# Fitting a nanobody to a DksA/TraR zinc finger

The nanobody in this example covers one face of a helix near the target's N terminus, the tail leading into it, and a second helical patch from much later in the chain. The surface mixes hydrophobic side chains with acidic ones. The target is a DksA/TraR C4-type zinc finger from Actinomycetes, possibly one domain of a larger protein.

Target sequence: MNTHTQESPADVRHSIDMVLKDAEASRQRQLDDLPPPRDGDPTPASAHRQTVARILAEIRAARRRLADGTFGLCERCRKRIPAERLELRPWTSVCVRCAGV

Starting nanobody: EVQLVESGGGVVQPGGSLRLSCAASGFTFSRSPMYWYRQAAGIERELIASISPGGSTDYVKSVKGRFTISRDNSENTMYLQMNSLRAEDTGLYYCATYPFSRGDGLLRAHWGQGTLVTVSS

Here is the predicted structure of the unmutated complex.
């Protein structure tokens, strides 16, 4: 039995941040592989680029919430976001109920 | 339930090599960061290496360049290749993970039983 090990908040935050950093790197690679945006070009490629960029910004915001100690709390109702939702999308900022607004 | 089983420890001479394995079950291994810790007698357990779900690695300075962490998501197994072993590497080696737990979204630490590495002349 591991009786000398204490889980620390820093170890938990590090583990969550590793997941978020991996997701961030993945989205950054997607952006790097897409053609650069062109002025006044509303193509399917530019819409896809916007979606990837928005998700990347959400991931970065989740990393800030982790540093601030508010990761996992719904921004609207302040209740904990369910684990299943965070497991699928760790950068989620609102619970299912508040997202349906 | 989450289970982690370390193996591959043993007795080696300084400068020798060992490869540790961590067999994992009971969680989504491919989505989880994995960690190696070690504990020498009378000392707190220390993190020595980490690997992200996507394979990005990090090491403490004392092992960097000598140890290599890797994972095989198809086998649910993590590895630690230890080269150029030194007497100060002697200790009990644990794998660890922090999967999301159902219900409250909090991570919980899960540990193996450890595998002993002895580096002696």
């Amino acid at each position: 039995m591991n009786t000398h090990t204490q889980e620390s908040p820093a170890d938990v935050r590090h583990s969550i941040d590793m997941v978020l950093k991996d997701a961030e790197a993945s989205r950054q690679r997607q952006l790097d592989d897409l053609p650069p945006p062109r002025d006044g070009d509303p193509t399917p490629a530019s819409a896809h680029r916007q979606t990837v960029a928005r998700i990347l910004a959400e991931i970065r915001a989740a990393r800030r919430r982790l540093a601030d100690g508010t990761f996992g709390l719904c921004e609207r109702c302040r209740k904990r976001i369910p684990a299943e939702r965070l497991e699928l999308r760790p950068w989620t900022s609102v619970c299912v109920r508040c997202a349906g607004v | 339930e989450v289970q982690l089983v370390e193996s591959g420890g043993g007795v080696v001479q300084p400068g020798g090599s060992l490869r540790l394995s961590c067999a994992a079950s009971g969680f989504t291994f491919s989505r989880s960061p994995m960690y190696w810790y070690r504990q020498a007698a009378g000392i707190e357990r220390e993190l020595i290496a980490s690997i992200s779900p996507g394979g990005s690695t990090d090491y403490v300075k004392s092992v960097k360049g000598r140890f290599t962490i890797s994972r095989d998501n198809s086998e649910n197994t993590m590895y630690l290749q230890m080269n150029s072993l030194r007497a100060e590497d002697t200790g009990l080696y644990y794998c660890a993970t922090y999967p999301f737990s159902r219900g409250d979204g909090l991570l919980r630490a899960h540990w193996g039983q450890g595998t002993l590495v002895t580096v002696s002349s």

All structures here are computed models, and all binding outcomes are predictions drawn from them, not measurements. Residues are numbered sequentially along each chain, without an antibody numbering scheme.

At the start, binder P33, Y35, S50, Y98 and L107 lie along the target helix between D11 and V19. Binder S52 and G54 hydrogen-bond to target D22, while F100 and R102 in CDR3 reach target E87 and E84. Each trial makes one or more replacements in the incumbent, the best binder so far, and is judged against it.

## Trial 1: Y35W, S50T, Y98F

With Y35W, S50T and Y98F, predicted affinity decreases. In the incumbent, Y35 hydrogen-bonds to target H14, S50 rests against target M18, and Y98 covers target E7, D11 and S15. The larger tryptophan and threonine may crowd the helix, but the variant cannot be placed reliably, and no single replacement can be blamed.

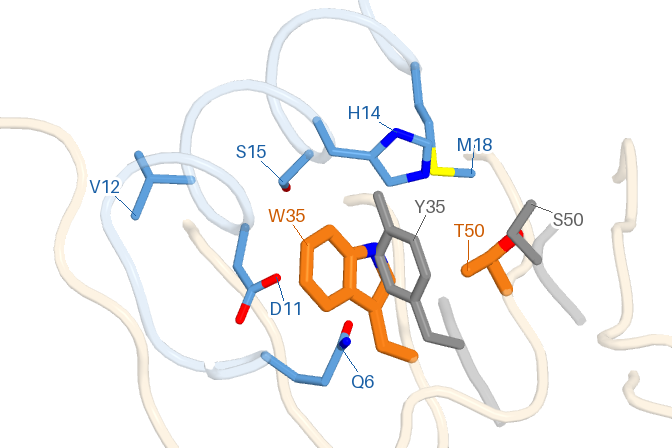
Y35W and S50T near target H14, S15 and M18, with old side chains in gray, new ones in orange and target residues in blue. These views use one predicted model apiece and draw its polar contacts as dashes; the description keeps to bonds found in a majority of the models.

## Trial 2: G103F

G103F leaves predicted affinity about the same, and the incumbent stays. This CDR3 glycine has no stable contact with the target, so an added ring may have nothing to bury itself against. The variant's placement is uncertain.

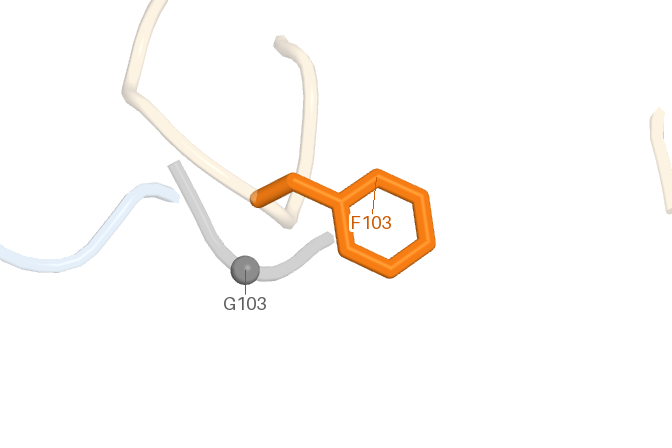
G103F, with no target residue near enough to be drawn.

## Trial 3: T28R, S52R, F100I

Together, T28R, S52R and F100I decrease predicted affinity. Arginines look plausible here, since T28 grazes target E87 and S52 hydrogen-bonds to target D22. Yet a long side chain may not fit where serine does, and isoleucine removes the ring lying against target E87. Without a dependable pose, both explanations are tentative.

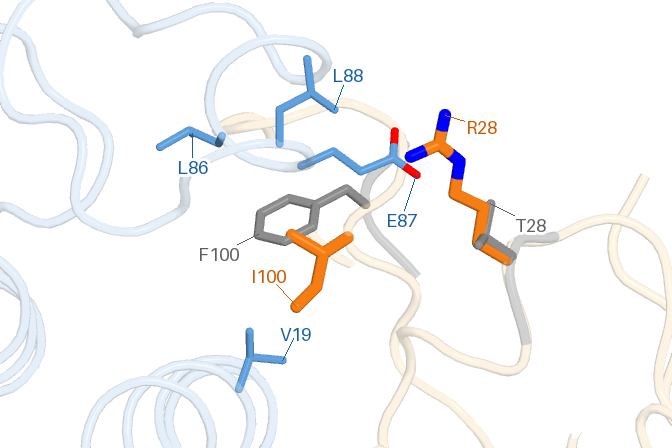
F100I and T28R near target V19, L86 and E87, with the variant laid onto the earlier pose.

## Trial 4: S52L, P53N, R108Q

The combination S52L, P53N and R108Q decreases predicted affinity. P53 and R108 only brush target D22 and E7, respectively, whereas S52 makes a hydrogen bond to target D22 that a leucine side chain cannot. That loss is a plausible cause, although the new contacts are unresolved.

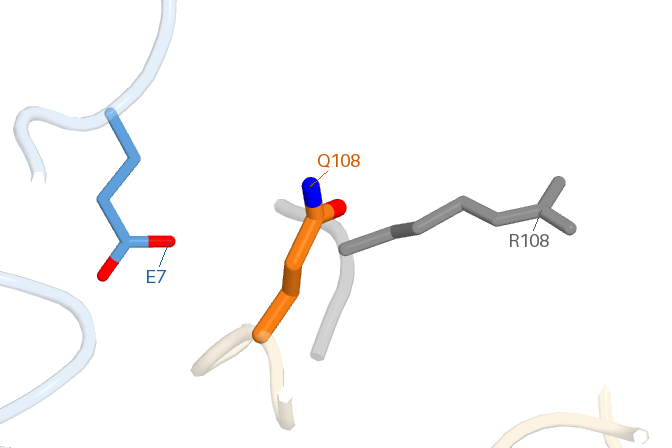
R108Q beside target E7.

## Trial 5: Y98W

When Y98W is made alone, predicted affinity decreases. The tyrosine lies against target E7, D11 and S15, and the tryptophan variant finds no convincing position. Both residues are aromatic, so the size or shape of the double ring probably suits this site poorly.

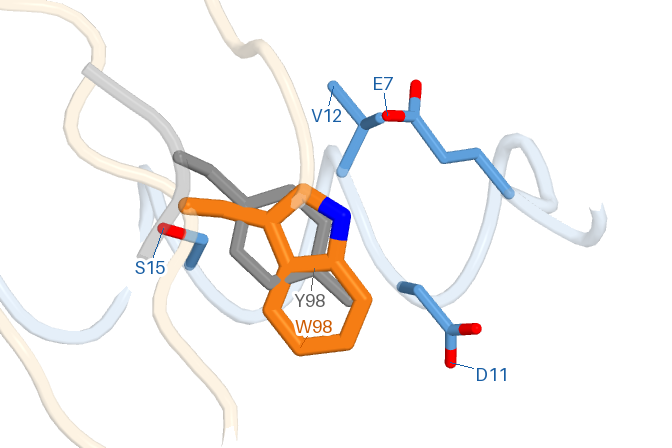
Y98W among target E7, D11, V12 and S15.

## Trial 6: S52T, S101K, G105E

S52T, S101K and G105E bring a decrease in predicted affinity. S101 skims target A83, and G105 has no lasting partner. Threonine keeps the hydroxyl that S52 offers target D22, but its methyl group could disturb the geometry. The new charges could also alter CDR3, and the model is too uncertain to distinguish these possibilities.

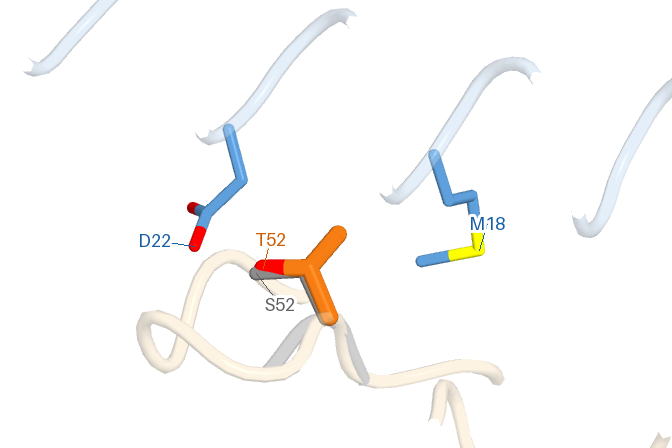
S52T near target M18 and D22, with the variant laid onto the earlier pose.

## Trial 7: R31M, R102H, G103R

After R31M, R102H and G103R, predicted affinity decreases. R31 lightly touches target V19, E87 and L88, while R102 forms a salt bridge with target E84. Histidine is shorter and mostly uncharged, so it is unlikely to keep that bridge. No reliable pose shows whether this matters.

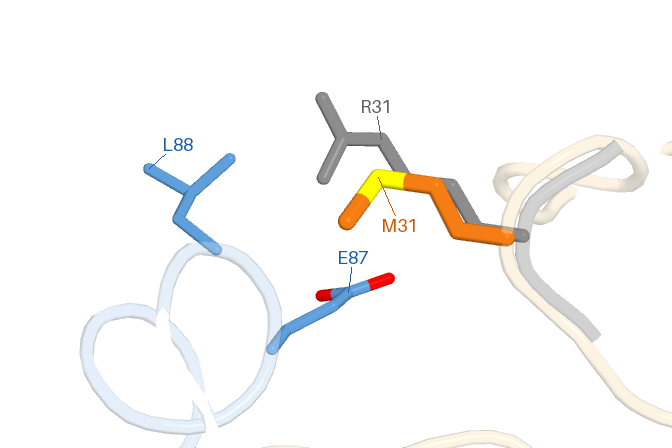
R31M near target E87 and L88.

## Trial 8: P33Y, G54D, L106S

Introducing P33Y, G54D and L106S decreases predicted affinity. P33 fits against target S15, M18 and V19, where tyrosine may be too bulky. The backbone of G54 bonds to target D22, so aspartate would bring like charges together. L106 has no steady contact. These readings rest on the incumbent, because the variant's pose is doubtful.

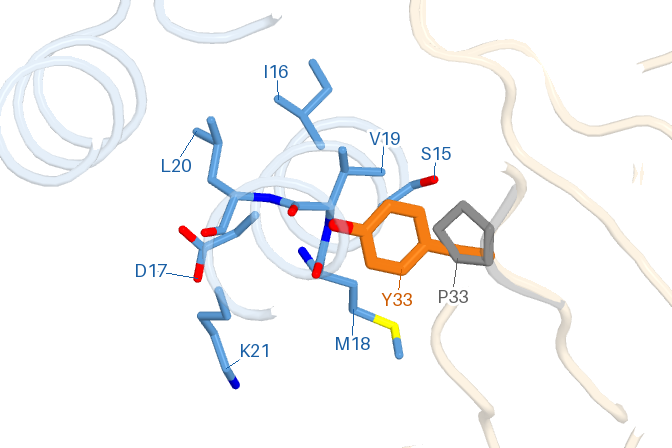
P33Y near target S15, M18 and V19, with the variant laid onto the earlier pose.

## Trial 9: P33L, L107H

The pair P33L and L107H decreases predicted affinity. Leucine lacks the compact, rigid ring that P33 sets against the helix, and histidine is more polar than the L107 that meets target V12 and I16. Either could spoil hydrophobic packing, though the modeled complex is too ill-defined to show it.

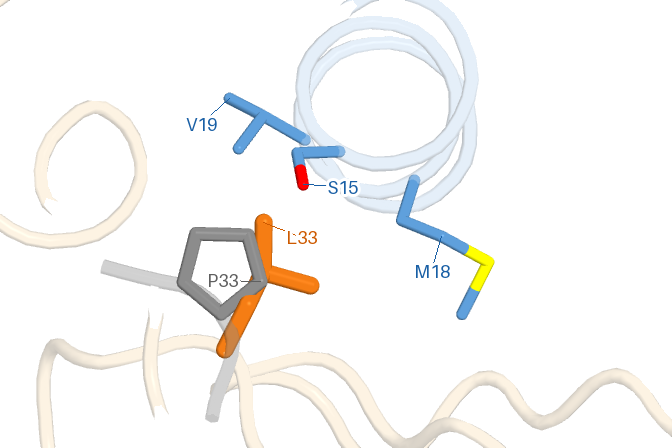
P33L beside target S15, M18 and V19.

## Trial 10: F100L, R102W

With F100L and R102W, predicted affinity decreases, and the starting design remains the incumbent. The replacements remove both the ring against target E87 and the charge paired with target E84. No trustworthy pose emerges, but leucine may cover too little surface, or tryptophan may be hard to accommodate.

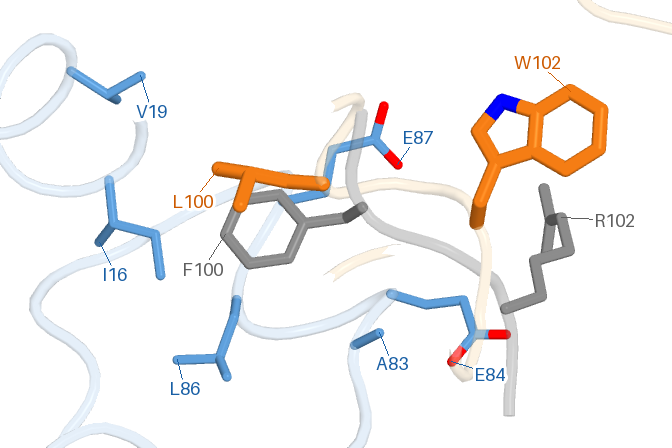
F100L and R102W near target A83, E84, L86 and E87.

## Trial 11: R102N, L107K

R102N and L107K increase predicted affinity, and both pass into the new incumbent. The salt bridge to target E84 disappears, leaving N102 without a stable partner. K107 merely grazes target E7 and V12, where leucine packed against target V12 and I16.

These local losses do not explain the increase, but gains elsewhere may. Y35 now hydrogen-bonds to the backbone of target S15, S52 meets target M18, and F100 reaches target F71. The binder appears to settle better, although this trial cannot say which replacement allows it.

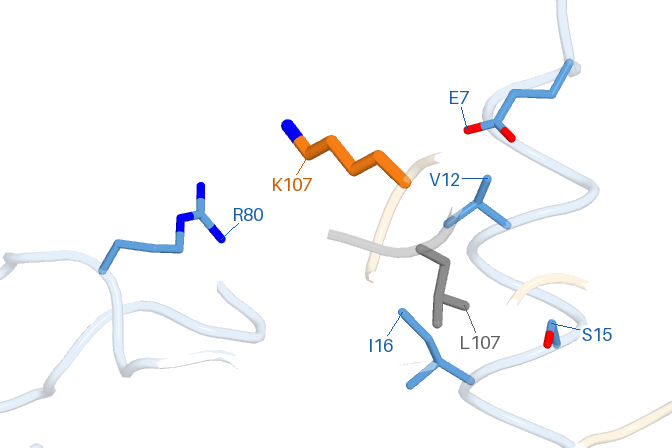
L107K near target E7, V12 and I16.

## Trial 12: R31H, P33S, Y98Q

Under R31H, P33S and Y98Q, predicted affinity decreases sharply. R31 is peripheral, but P33 lies on target S15, M18 and V19, and Y98 now covers target D11, V12 and S15. Exchanging two rings for polar, more flexible residues probably costs packing along the helix. The variant has no well-defined placement.

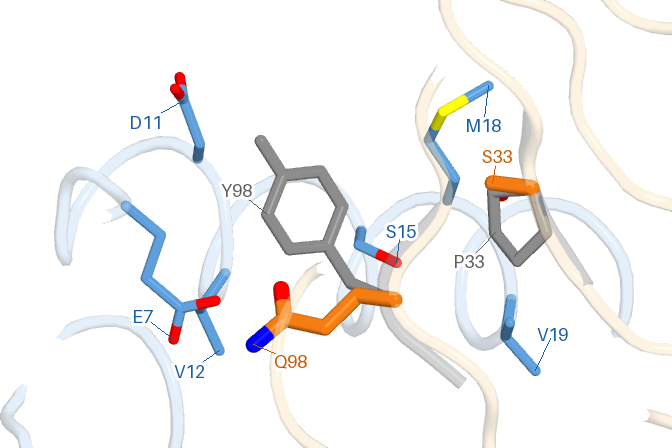
Y98Q and P33S near target D11, S15 and M18, with the variant laid onto the earlier pose.

## Trial 13: S50N, S52F, R108H

S50N, S52F and R108H produce a large decrease in predicted affinity. Both serines sit against target M18, while R108 hardly reaches target E7. Phenylalanine adds bulk and cannot make the hydrogen bond from S52 to target D22. Crowding and a lost bond are reasonable inferences, though no secure pose confirms them.

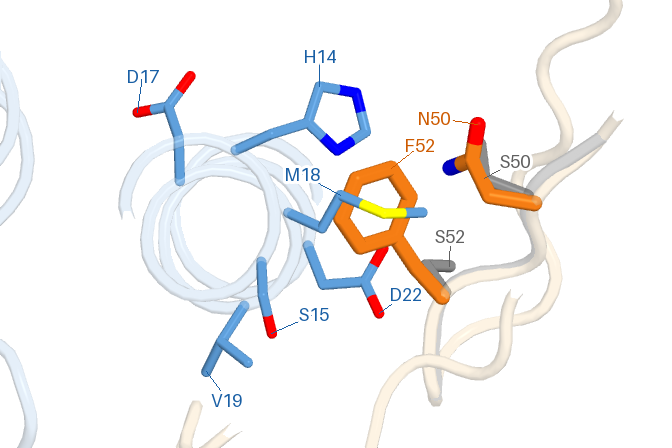
S52F and S50N near target M18 and D22, with the variant laid onto the earlier pose.

## Trial 14: G54A, Y98F, D104P

With G54A, Y98F and D104P, predicted affinity increases, and all three are carried forward. A54 keeps the backbone hydrogen bond to target D22 and adds packing against it. F98, lacking the hydroxyl, rests on target E7 instead of target D11, V12 and S15. Position 104 has no steady contact before or after, though proline may stiffen CDR3.

The credit cannot be divided. Y98F also appears in trial 1, which shows that one replacement can belong to both a rejected set and an accepted one.

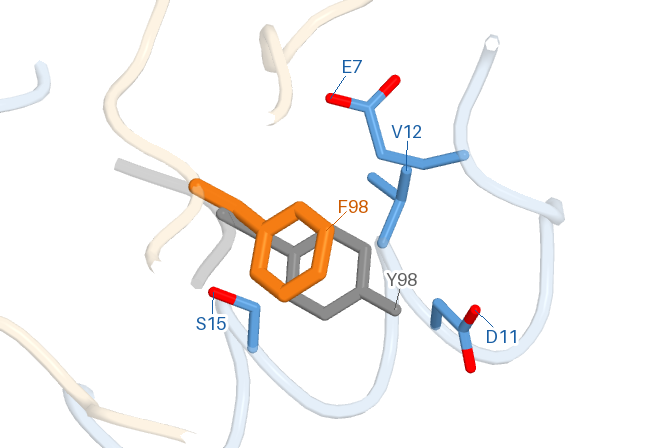
Y98F among target E7, D11, V12 and S15.

## Trial 15: N102F

N102F makes little difference to predicted affinity and is not kept. The asparagine only brushes target R80, whereas phenylalanine packs against target F71 and L86. However, binder F100 loses its own contact with target F71. The two rings seem to compete for one patch, so gain and loss may cancel.

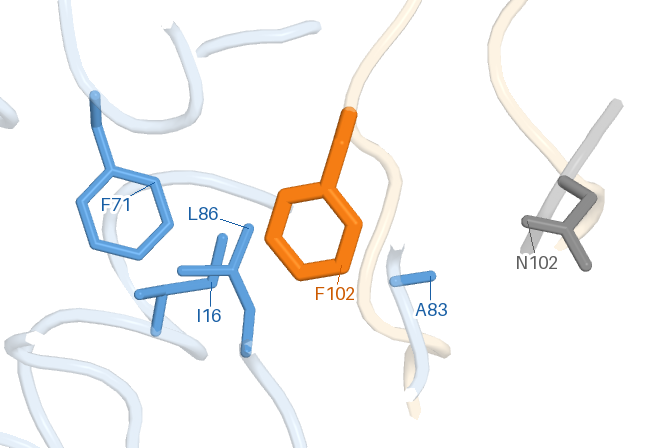
N102F near target F71 and L86, with the old binder laid onto the new pose.

## Trial 16: N102P, R108K

After N102P and R108K, predicted affinity is essentially unchanged, so the incumbent stands. Proline retains a faint contact with target R80 and adds one with target A83, while lysine loses a faint one with target E7. Such marginal contacts probably contribute little.

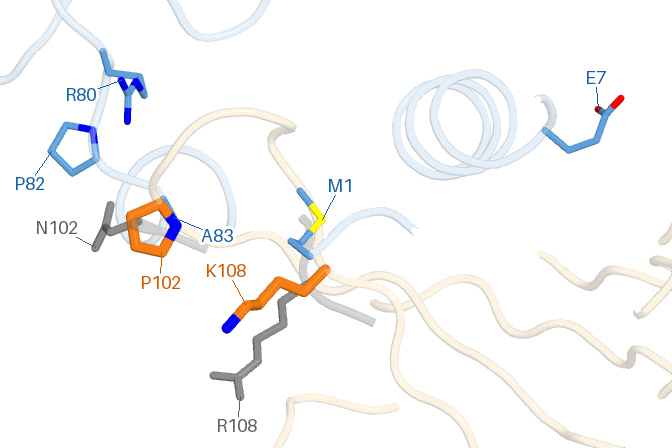
N102P and R108K near target E7, R80 and A83.

## Trial 17: F100H

The single replacement F100H greatly decreases predicted affinity. Phenylalanine contacts target I16, F71, L86 and E87, spanning the first helix and the later patch. Histidine only skims target V19 and E87, and the binder shifts. A smaller, more polar ring apparently cannot hold this largely hydrophobic site.

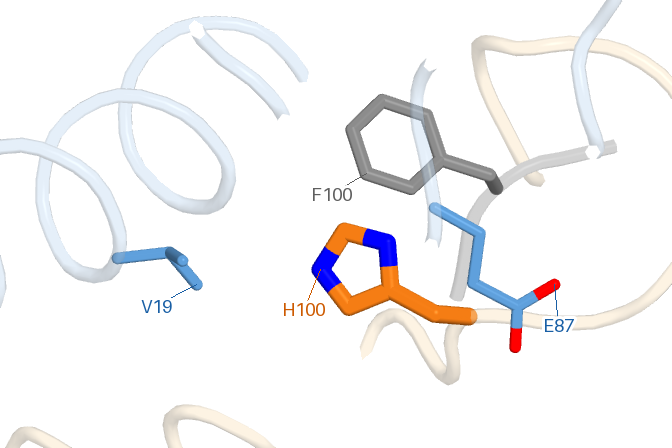
F100H near target V19 and E87, with the old binder laid onto the new pose.

## Trial 18: K107L

K107L greatly increases predicted affinity and enters the incumbent. The lysine has no stable contact, while the restored leucine packs against target V12 and I16, nonpolar partners that should suit it. Y35 also gains a hydrogen bond to target S15, and N102 gains one to target E84.

This suggests that R102N drives the increase in trial 11 despite L107K, although other positions have changed since. Reversing one member of an accepted pair can expose a hidden cost.

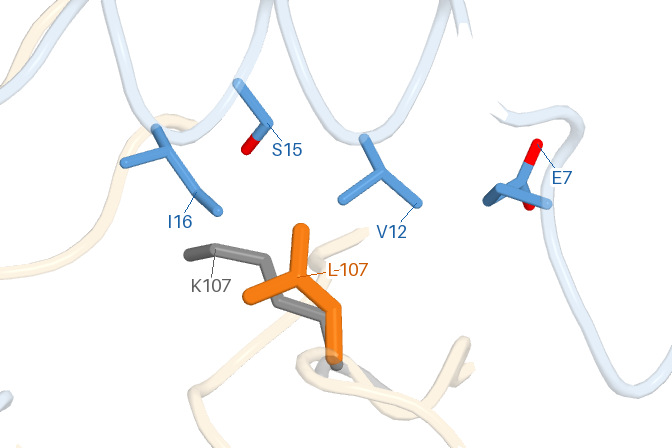
K107L beside target V12, S15 and I16.

## Trial 19: A54D, N102R

With A54D and N102R, predicted affinity decreases steeply. Aspartate puts a negative charge where alanine packs against target D22, which probably causes repulsion. Arginine displaces an asparagine that now hydrogen-bonds to target E84 and the backbone of target A83. Either could be responsible, and the variant cannot be positioned with confidence.

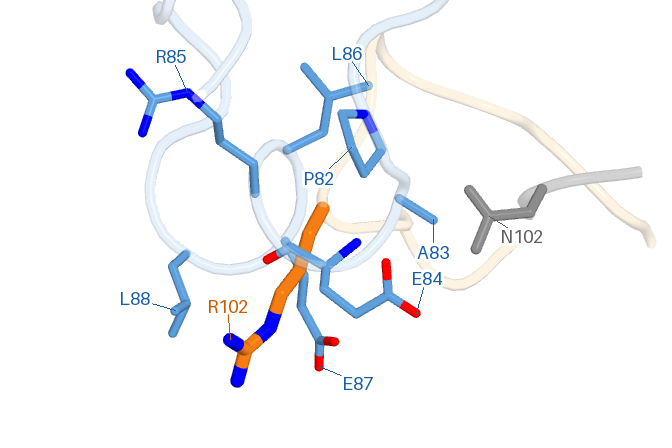
N102R near target A83 and E84, with the variant laid onto the earlier pose.

## The final design

The best design is the incumbent from trial 18, which differs from the start by G54A, Y98F, R102N and D104P. Its predicted affinity is far higher, and its interface is modeled with confidence.

Final sequence: EVQLVESGGGVVQPGGSLRLSCAASGFTFSRSPMYWYRQAAGIERELIASISPAGSTDYVKSVKGRFTISRDNSENTMYLQMNSLRAEDTGLYYCATFPFSNGPGLLRAHWGQGTLVTVSS

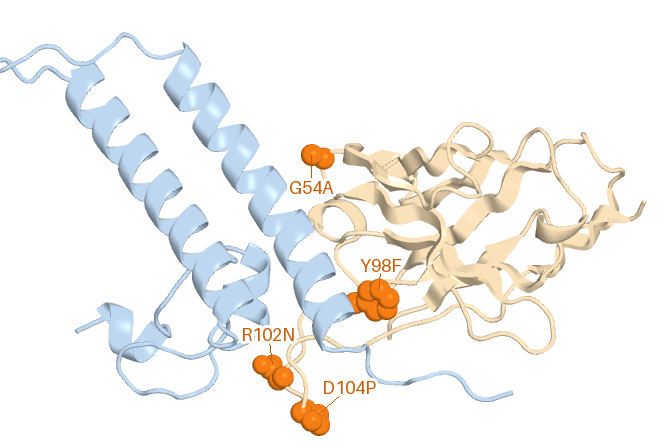
The final complex, with the target in pale blue, the binder in pale orange and side chains that differ from the start as orange spheres.

## What this target wants from a binder

The predictions most clearly favor two hydrophobic CDR3 side chains, each tested by a single replacement. F100 lies against target I16, F71, A83, L86 and E87, and L107 covers target V12 and I16. Around them, L106 packs against target I16 and F71, and the backbones of S101, G103 and G105 hydrogen-bond to target R80.

Along the helix, the predictions favor compact residues, although the evidence comes from combined replacements: P33 against target M18 and V19, S50 against target M18, and S52 and A54 hydrogen-bonded to target D22. Y35 adds a hydrogen bond to target S15, and a single aromatic ring suits position 98. Position 102 appears not to need a salt bridge. Asparagine hydrogen-bonds there in the final model, while phenylalanine and proline are tolerated in an earlier incumbent.

The predictions argue against histidine at binder position 100, lysine at 107 and tryptophan at 98. More tentatively, they disfavor replacing P33, enlarging S50 or S52, and placing an aspartate at binder position 54, beside target D22.